A nanobody on RsfS: reading an interface one swap at a time

Let us start with a tryptophan. It sits on a strand of the target, a broad, oily ring within reach of a binder, and much of this talk happens around it. The target is the ribosomal silencing factor RsfS from Bacteroidales, a protein that keeps the two ribosomal subunits from joining. The binder is a nanobody. Nothing here has been measured: the structures and the binding verdicts alike are computed predictions.

Target, RsfS: MVVKKIENKLSQIMVEIAIKGMQDKKAKDITTIDLRNVEGSLFDYYVICTGNSPSHVDTISEAVDLEIKKSTGINPKKVEGLQNCQWVLLDYFDVIVHVMLEETRDFYKIEQMWKDAPQKHLENIE
Starting nanobody: QVQLVESGGGLVQAEGSLRLSCLVSGDLFGRALLGWYRQAPGKQREFVARILTDPLISYADSVRGRFTISKDNSKKTLYLQMGSLQPEDTAVYYCRLTHEDTYWGQGTQVTVSS

Modelled complex:
């Protein structure tokens, strides 16, 4: 069994907290990608969602950051993309959060890059 | 439509350095997952390094700390800086691009002599 007990528990909890932050701000098309069995991956999970405008992307990103900080005390190691909010990346070590405009998400096709890794596609919250 | 052309391979002494380049034609360079793989004689092709954007860089354990992947978007060129080379690094090195489809270069031979 190739399971990192402590790291798996924390990264799985962080994924759930990130999803809560995304859902609280009506992010769309929330998808998780399980990278734990990908050769060379330093990351356990990607969590990806869509905002409908740069301001919505910013709002979702802030909500994820605040929710994770409130629940775990953890700040992201690095944040990218806040200047234009077409793609905000929050690096939580083992978990990478991607908040993207739909056009930007289609442009990069991250899910297709990792189509052989297990993915979960959550239903949108109305 | 997408072509990947590797260069920079050759013969080098152990502990030496090489810089591999991969020139990419077409539109996908700036939006694709780019990487290096290698295949030694009698072995399966193995992952070496990949890059999408700055915090999304990964290395195989065997090369971490010795190799550096980078890219130049203006030149549409992917690089692999290889340092502290050892004979076990001898292989054909392949450039890979992944978006909706996966594309491979022809490979460039790296030979490290003792």
């Amino acid at each position: 069994m190739v399971v990192k007990k402590i790291e798996n528990k924390l990264s799985q909890i962080m994924v759930e907290i990130a999803i809560k932050g995304m859902q609280d701000k009506k992010a769309k098309d929330i998808t998780t990608i399980d990278l734990r069995n990908v050769e060379g991956s330093l990351f356990d999970y990607y969590v990806i969602c869509t905002g409908n405008s740069p301001s919505h992307v910013d709002t979702i990103s802030e909500a994820v950051d605040l929710e994770i900080k409130k629940s775990t005390g953890i700040n992201p190691k690095k944040v990218e993309g806040l200047q234009n909010c077409q793609w905000v990346l929050l690096d939580y070590f083992d978990v990478i959060v991607h908040v993207m405009l739909e056009e930007t998400r289609d442009f990069y096709k991250i899910e297709q890059m990792w189509k052989d890794a297990p993915q979960k596609h959550l239903e949108n919250i109305e | 439509q997408v072509q990947l052309v590797e260069s920079g391979g050759g013969l080098v002494q152990a502990e030496g350095s090489l810089r591999l380049s991969c020139l990419v034609s077409g539109d996908l360079f700036g939006r694709a997952l780019l990487g290096w793989y290698r295949q030694a004689p009698g072995k399966q092709r193995e992952f070496v390094a990949r890059i999408l954007t700055d915090p999304l860089i990964s290395y195989a354990d065997s090369v971490r700390g010795r190799f550096t992947i980078s890219k130049d978007n203006s030149k549409k060129t992917l690089y692999l800086q290889m340092g502290s080379l050892q004979p076990e690094d001898t292989a054909v090195y392949y450039c890979r691009l992944t978006h909706e489809d996966t594309y491979w270069g022809q490979g460039t031979q790296v030979t490290v002599s003792s």

Numbering simply runs along each chain as shown, not by an antibody scheme. Our tryptophan is the target's Trp87. Near it lie the strand residues Tyr46, Leu89 and Ile96, and the helix residues Phe107, Tyr108, Met113 and Trp114. Polar features frame this oily ground: a loop running through Glu39, Gly40 and Ser41, and a positive charge at Lys109.

In the starting model, the binder's Leu52 and Thr53 pack on Trp87, while its Leu56 reaches Phe43, Tyr46, Leu89 and Ile96. The binder's Arg50 hydrogen-bonds to the backbone of Glu39, and its Glu100 forms a salt bridge with Lys109. Each trial below swaps residues in the current lead, the best design so far. Try guessing each verdict before you read it.

Trial 1. Leu33→Ile in CDR1 comes with His99→Asn in CDR3. Binding-wise, the double variant is predicted to be severely impaired, so the starting design stays the current lead. In that lead, Leu33 packs on the target's Met113 and Trp114, while His99 hydrogen-bonds to the backbone of Phe107 and covers Lys109. The variant has no reliable modelled placement, so its new contacts can't be read. One possible reason is that asparagine, smaller and without a ring, covers Lys109 less well.

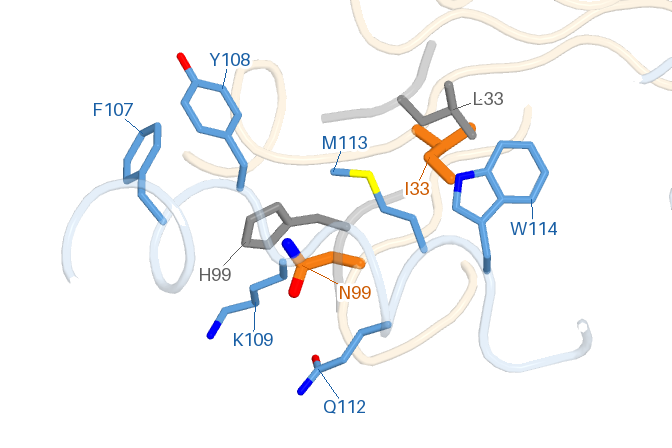
Leu33→Ile and His99→Asn beside target residues Phe107, Tyr108, Lys109, Met113 and Trp114; old side chains are gray, new ones orange and the target's residues blue. Each close-up shows one of several predicted models, with close polar atoms joined by dashes; a bond that most other predictions lack is treated as absent in the text.

Trial 2. Both swaps are in CDR2: Leu52→Asn and Ile57→Leu. Introduce them and what you get is a large predicted decline in binding; the lead is unchanged. The binder's Leu52 packs on the target's Trp87 and Met113, whereas Ile57 only grazes Leu42. The model can't place the variant with confidence. Polar asparagine is probably a poor match for that oily pair, though the two swaps are not separated.

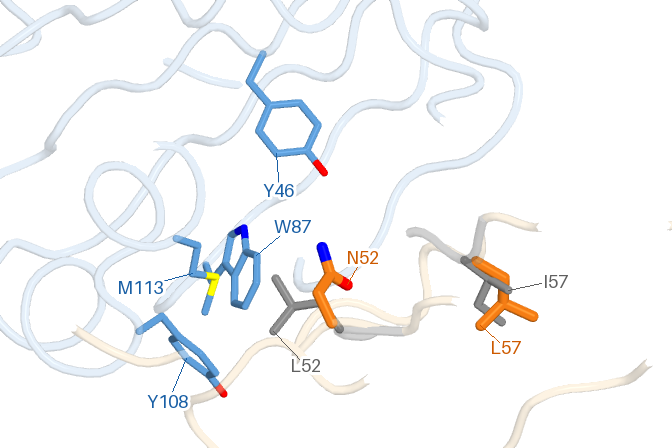
Leu52→Asn and Ile57→Leu, laid onto the earlier design's pose, near target residues Tyr46, Trp87, Tyr108 and Met113.

Trial 3. Arg50→Met in CDR2 joins a second showing of His99→Asn. The pair is likely, relative to the current lead, strongly detrimental to binding the target, and it is dropped. Arg50 hydrogen-bonds to the backbone of the target's Glu39 and packs on Trp114; His99 does the work we saw in trial 1. Again no dependable pose emerges. Methionine's side chain can't replace arginine's hydrogen bond, which may be part of the cost.

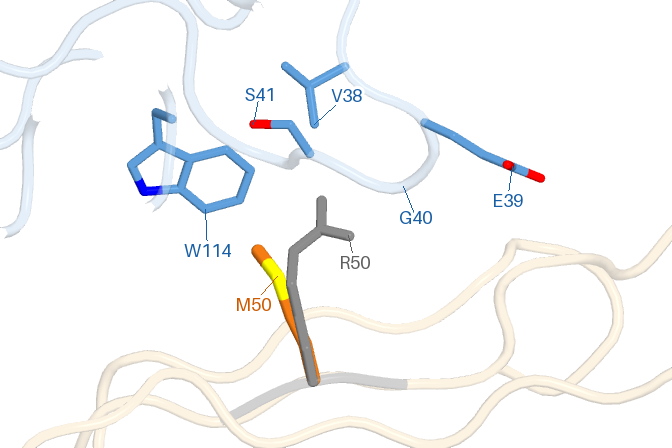
Arg50→Met, laid onto the earlier design's pose, near target residues Val38, Glu39, Gly40, Ser41 and Trp114.

Trial 4. Gly30→Asp in CDR1 is paired with Thr53→Ile in CDR2. The model suggests that these swaps leave affinity for the target higher than before, and both carry forward into a new current lead. Asp30 makes only light contact with the target's Phe107 and Tyr108. Ile53 stays packed on Trp87, as Thr53 was, while the binder's Leu52 now also reaches Tyr108 and its Leu56 reaches Trp87. A greasier residue against Trp87 plausibly helps, but the pair shares the credit.

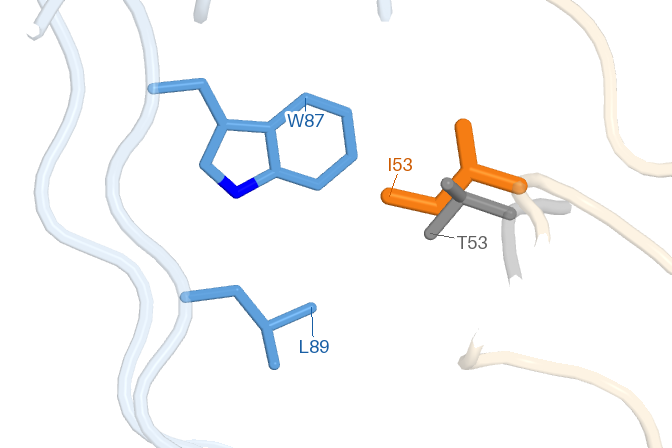
Thr53→Ile near target residues Trp87 and Leu89.

Trial 5. Now Ala32→Gly in CDR1, with Ser58→Asp in CDR2. Binding-wise, this variant is predicted to be severely impaired, and the lead from trial 4 stands. Ala32 merely brushes the target's Met113, and Ser58 lightly touches Gly40, Leu42 and Phe43. The variant's own contacts can't be trusted. Such slight contacts don't account for so large a fall; glycine's extra flexibility in the loop is one possibility.

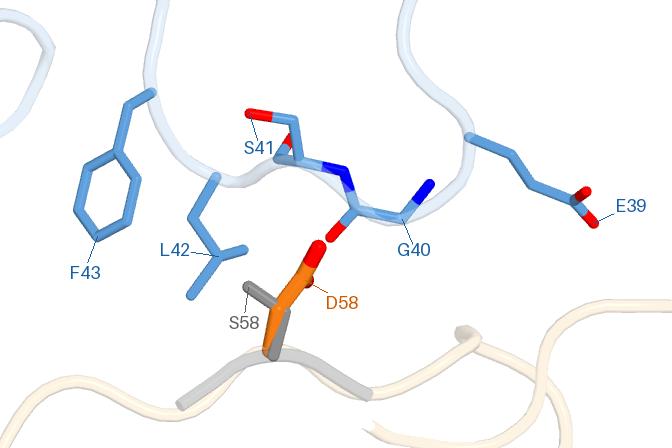
Ser58→Asp, laid onto the earlier design's pose, near target residues Glu39, Gly40, Ser41, Leu42 and Phe43.

Trial 6. Ser58→Asp returns, this time beside Pro55→Ile, also in CDR2. Introduce the two and what you get is a predicted improvement in binding; both are kept in the new current lead. Asp58 packs on the target's Gly40 and Ser41, and its side chain hydrogen-bonds to the backbone of Leu42. Position 55 shifts from Leu89 to Glu80. Leu52 loses Tyr108 and Leu56 loses Trp87, so the gain has a price. The new hydrogen bond probably contributes, yet Ile55 may matter as well.

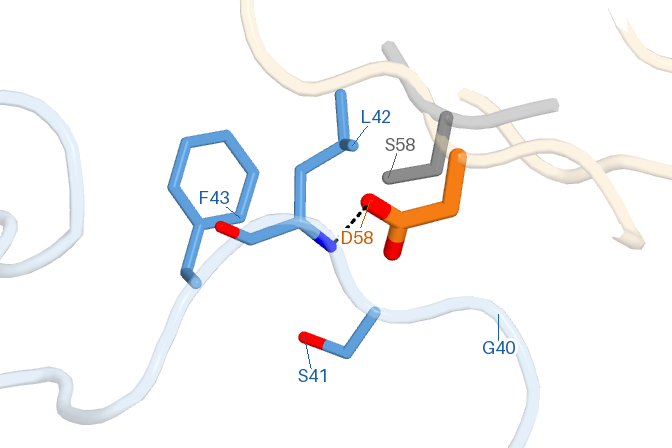
Ser58→Asp near target residues Gly40, Ser41, Leu42 and Phe43.

Trial 7. Ala32→Val in CDR1 meets Ile53→Leu in CDR2. The combination is likely, relative to the current lead, strongly detrimental to binding the target, so neither swap is kept. Ala32 brushes the target's Met113, and Ile53 packs on Trp87. No firm placement survives in the model. Isoleucine and leucine are equally oily, so if position 53 is to blame, shape is a likelier reason than polarity.

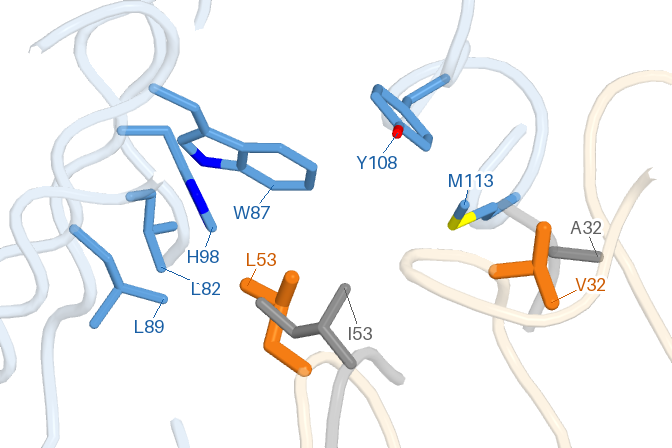
Ala32→Val and Ile53→Leu near target residues Leu82, Trp87, Leu89, Tyr108 and Met113.

Trial 8. Two CDR2 residues change: Ile55→Leu and Asp58→Gly. The model suggests that this leaves affinity for the target much lower than before, and the lead holds. Leu55 still packs on the target's Glu80, just as Ile55 did. Gly58, however, only touches Gly40, and the hydrogen bond to Leu42's backbone is gone. Glycine has no side chain with which to make it, which probably explains some of the loss.

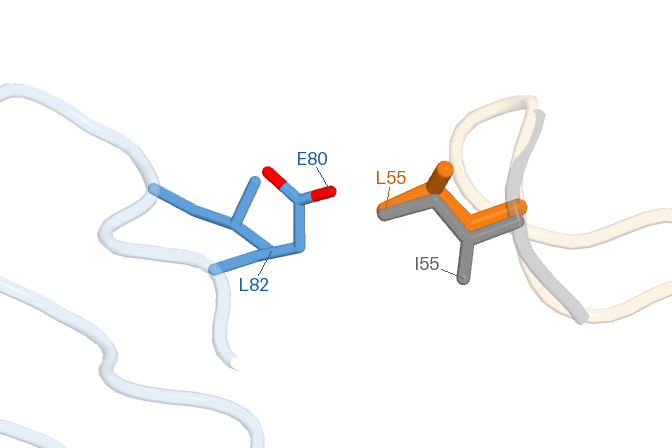
Ile55→Leu near target residues Glu80 and Leu82.

Trial 9. Ala32→Asp in CDR1 goes with Asp58→Asn in CDR2. Binding-wise, the variant is predicted to be severely impaired; the current lead is untouched. Asp58 gives the lead its hydrogen bond to Leu42's backbone and its packing on the target's Gly40 and Ser41. The model settles on no clear arrangement for the replacement. Asparagine is close to aspartate in size but uncharged, and a new charge at position 32 sits near oily Met113. Either could hurt.

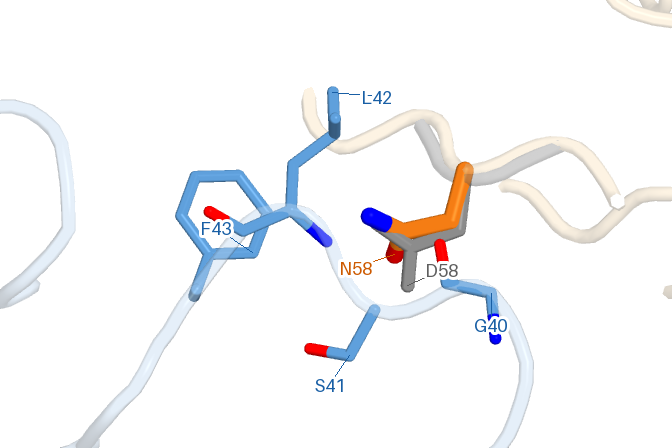
Asp58→Asn, laid onto the earlier design's pose, near target residues Gly40, Ser41, Leu42 and Phe43.

Trial 10. Ala32→His in CDR1 accompanies Ile53→Leu, the CDR2 swap from trial 7. Introduce them and what you get is a large predicted decline in binding, so the lead stays. The contacts at stake are the same: a light one from Ala32 to the target's Met113 and firm packing of Ile53 on Trp87. The new pose is too uncertain to interpret. Histidine is much bulkier than alanine, which may not suit this spot.

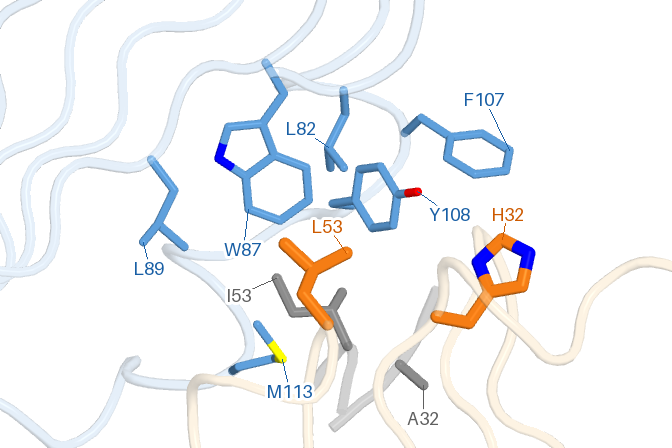
Ala32→His and Ile53→Leu near target residues Leu82, Trp87, Leu89, Phe107, Tyr108 and Met113.

Trial 11. In CDR2, Ile53→Arg is combined with Asp58→Ser. The pair is likely, relative to the current lead, strongly detrimental to binding the target, and it is set aside. Arg53 actually keeps its packing on the target's Trp87 and adds a hydrogen bond to that residue's backbone. Ser58 falls back to light touches on Gly40, Ser41, Leu42 and Phe43, without the bond to Leu42. That loss may outweigh the gain at 53.

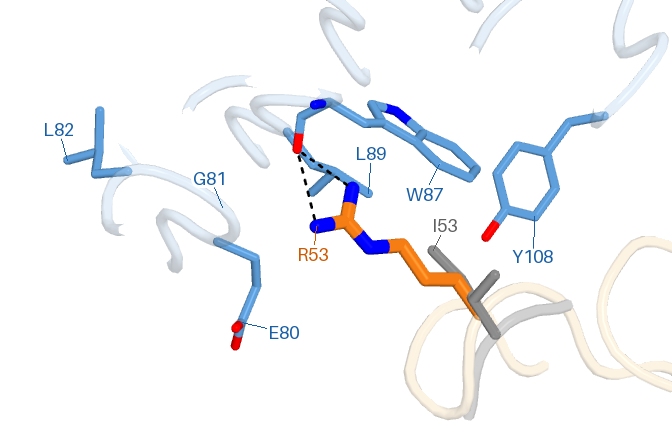
Ile53→Arg near target residues Glu80, Gly81, Leu82, Trp87, Leu89 and Tyr108.

Trial 12. Arg50→Leu in CDR2 comes with Thr98→Trp in CDR3. The model suggests that these swaps leave affinity for the target much lower than before; the lead doesn't move. Arg50 holds the backbone of the target's Glu39 and packs on Trp114, and Thr98 packs on Met113. What replaces those contacts can't be modelled reliably. Like methionine in trial 3, leucine has no side-chain hydrogen bond to offer Glu39's backbone.

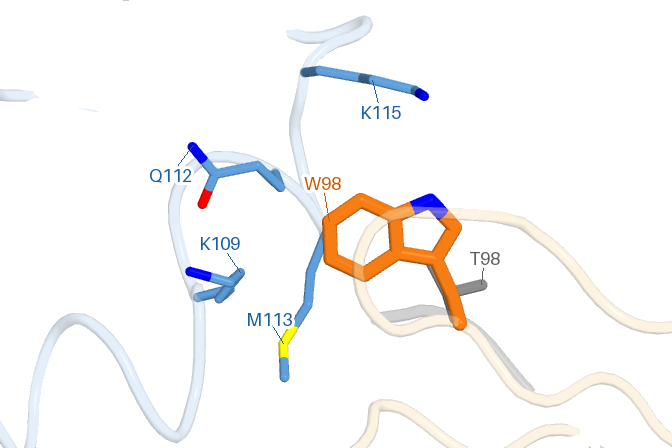
Thr98→Trp, laid onto the earlier design's pose, near target residues Lys109, Gln112, Met113 and Lys115.

Trial 13. Arg31→Lys in CDR1 is joined by Leu56→Asn in CDR2. Binding-wise, the variant is predicted to be severely impaired, and the current lead remains. Arg31 packs on the target's Phe107 and Tyr108. Leu56 nestles among Phe43, Tyr46, Leu89 and Ile96. The prediction yields no convincing pose for the variant. A polar asparagine likely fits poorly in such oily company, though the lysine may also contribute.

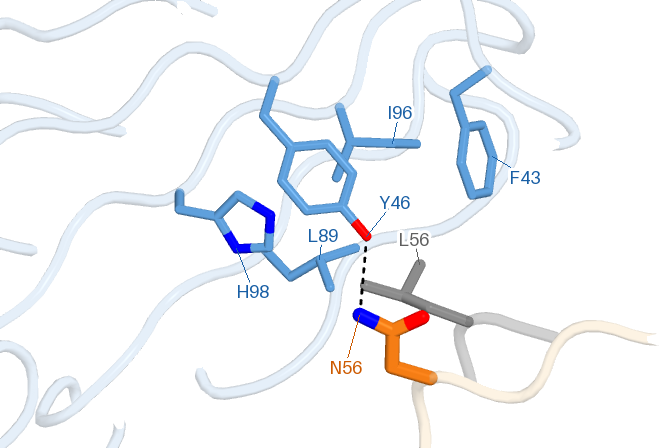
Leu56→Asn near target residues Phe43, Tyr46, Leu89, Ile96 and His98.

Trial 14. Leu52→Phe and Asp58→Tyr, both in CDR2, go in together. Introduce them and what you get is a predicted decline in binding, a plain one rather than a collapse, and the lead is kept. Phe52 packs on the target's Trp87, Tyr108, Ile110 and Met113, where Leu52 in the lead reaches only Met113. Tyr58 touches Gly40, Ser41, Phe43 and Trp114 and hydrogen-bonds to Tyr46, but gives up Leu42's backbone. More contacts, then, and a worse verdict: the contact list doesn't explain it.

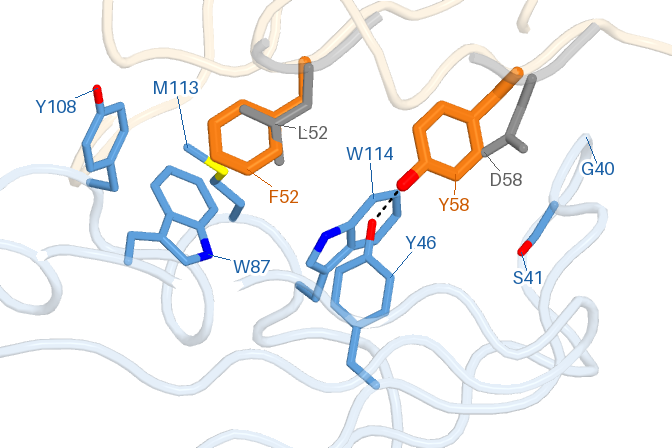
Leu52→Phe and Asp58→Tyr near target residues Gly40, Ser41, Tyr46, Trp87, Tyr108, Met113 and Trp114.

Trial 15. Ile53→Phe and Ile55→Val are again CDR2 swaps. They are likely, relative to the current lead, strongly detrimental to binding the target, and neither is retained. Yet Phe53 packs on the target's Trp87, Tyr108 and Ile110, more than Ile53 manages, and Val55 stays on Glu80. The binder's Leu52 even gains Tyr46, and its Asp58 gains Phe43. Nothing in these contacts accounts for the fall.

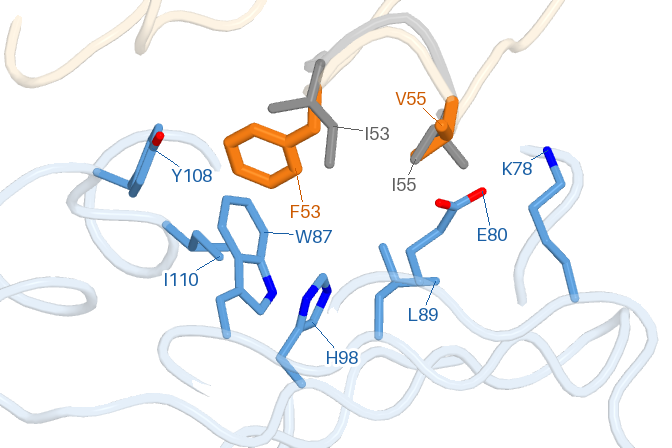
Ile53→Phe and Ile55→Val near target residues Lys78, Glu80, Trp87, Leu89, Tyr108 and Ile110.

Trial 16. Leu33→Met in CDR1 pairs with His99→Met in CDR3. The model suggests that this leaves affinity for the target lower than before, by a plain margin, so the lead carries on. Met33 keeps the packing on the target's Met113 and Trp114. Met99 still covers Lys109 but loses histidine's hydrogen bonds to the backbones of Phe107 and Tyr108. The binder's Arg31 picks up a bond to Phe107's backbone, apparently not enough to compensate.

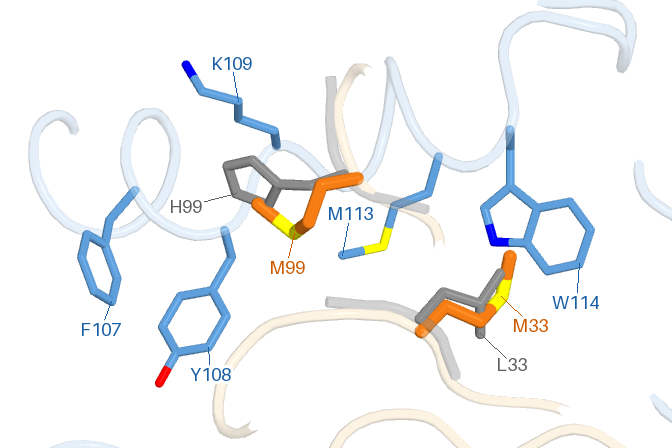
Leu33→Met and His99→Met near target residues Phe107, Tyr108, Lys109, Met113 and Trp114.

Trial 17. Leu52→Phe comes back, now with Thr102→Ser in CDR3. Binding-wise, the variant is predicted to be improved, and both swaps enter the lead. Phe52 again spreads over the target's Trp87, Tyr108, Ile110 and Met113, a good match of ring to oily surface. Residue 102 has no steady target contact before or after, so the phenylalanine is the likelier contributor, though not a proven one. Beside trial 14, this also casts suspicion on Tyr58.

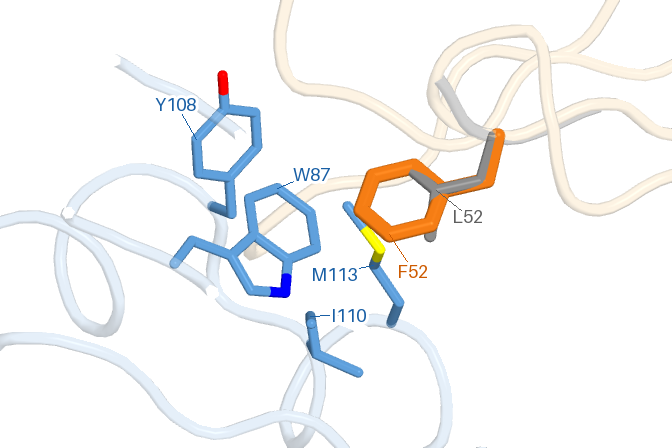
Leu52→Phe near target residues Trp87, Tyr108, Ile110 and Met113.

That last lead is the overall best, predicted to bind far better than the start. It carries Gly30→Asp, Leu52→Phe, Thr53→Ile, Pro55→Ile, Ser58→Asp and Thr102→Ser.

Final nanobody: QVQLVESGGGLVQAEGSLRLSCLVSGDLFDRALLGWYRQAPGKQREFVARIFIDILIDYADSVRGRFTISKDNSKKTLYLQMGSLQPEDTAVYYCRLTHEDSYWGQGTQVTVSS

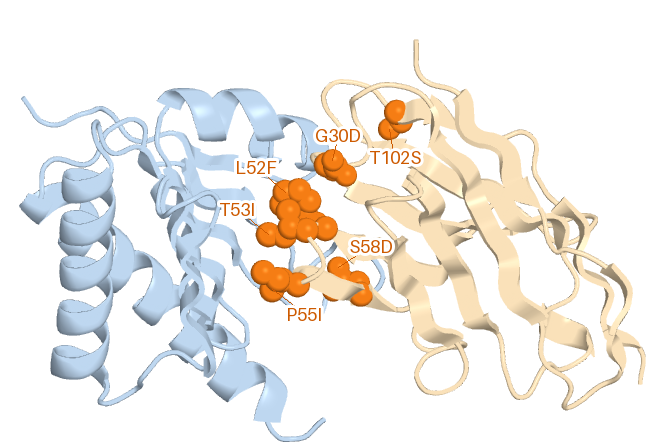
The whole final complex, with the target pale blue, the binder pale orange and the side chains that differ from the start shown as orange spheres.

So what does this target want from a binder? The predictions favor an oily CDR2 centered on Trp87: phenylalanine at 52, isoleucine at 53 and leucine at 56. Asparagine at 52 or 56 appears only in failing pairs. At 53, so do leucine, arginine and phenylalanine, so extra contact alone is no guide. Isoleucine also looks best at 55, where leucine and valine both sit in losing pairs.

At the edge, the predictions favor aspartate at 58, bonded to Leu42's backbone; glycine, asparagine, serine and tyrosine all accompany declines. Keep Arg50 for Glu39's backbone and His99 for the backbones of Phe107 and Tyr108. Leu33, on Met113 and Trp114, and Arg31, on Phe107 and Tyr108, are also best left alone. Glu100 keeps its salt bridge with Lys109, though no trial tests it. Leave Ala32 small but not absent: glycine, valine, aspartate and histidine all fall there. One blemish remains, the binder's Glu46 lying close to the like-charged Glu39.

Hold all this with some doubt, because every trial changes two residues at once and no swap is ever tested alone.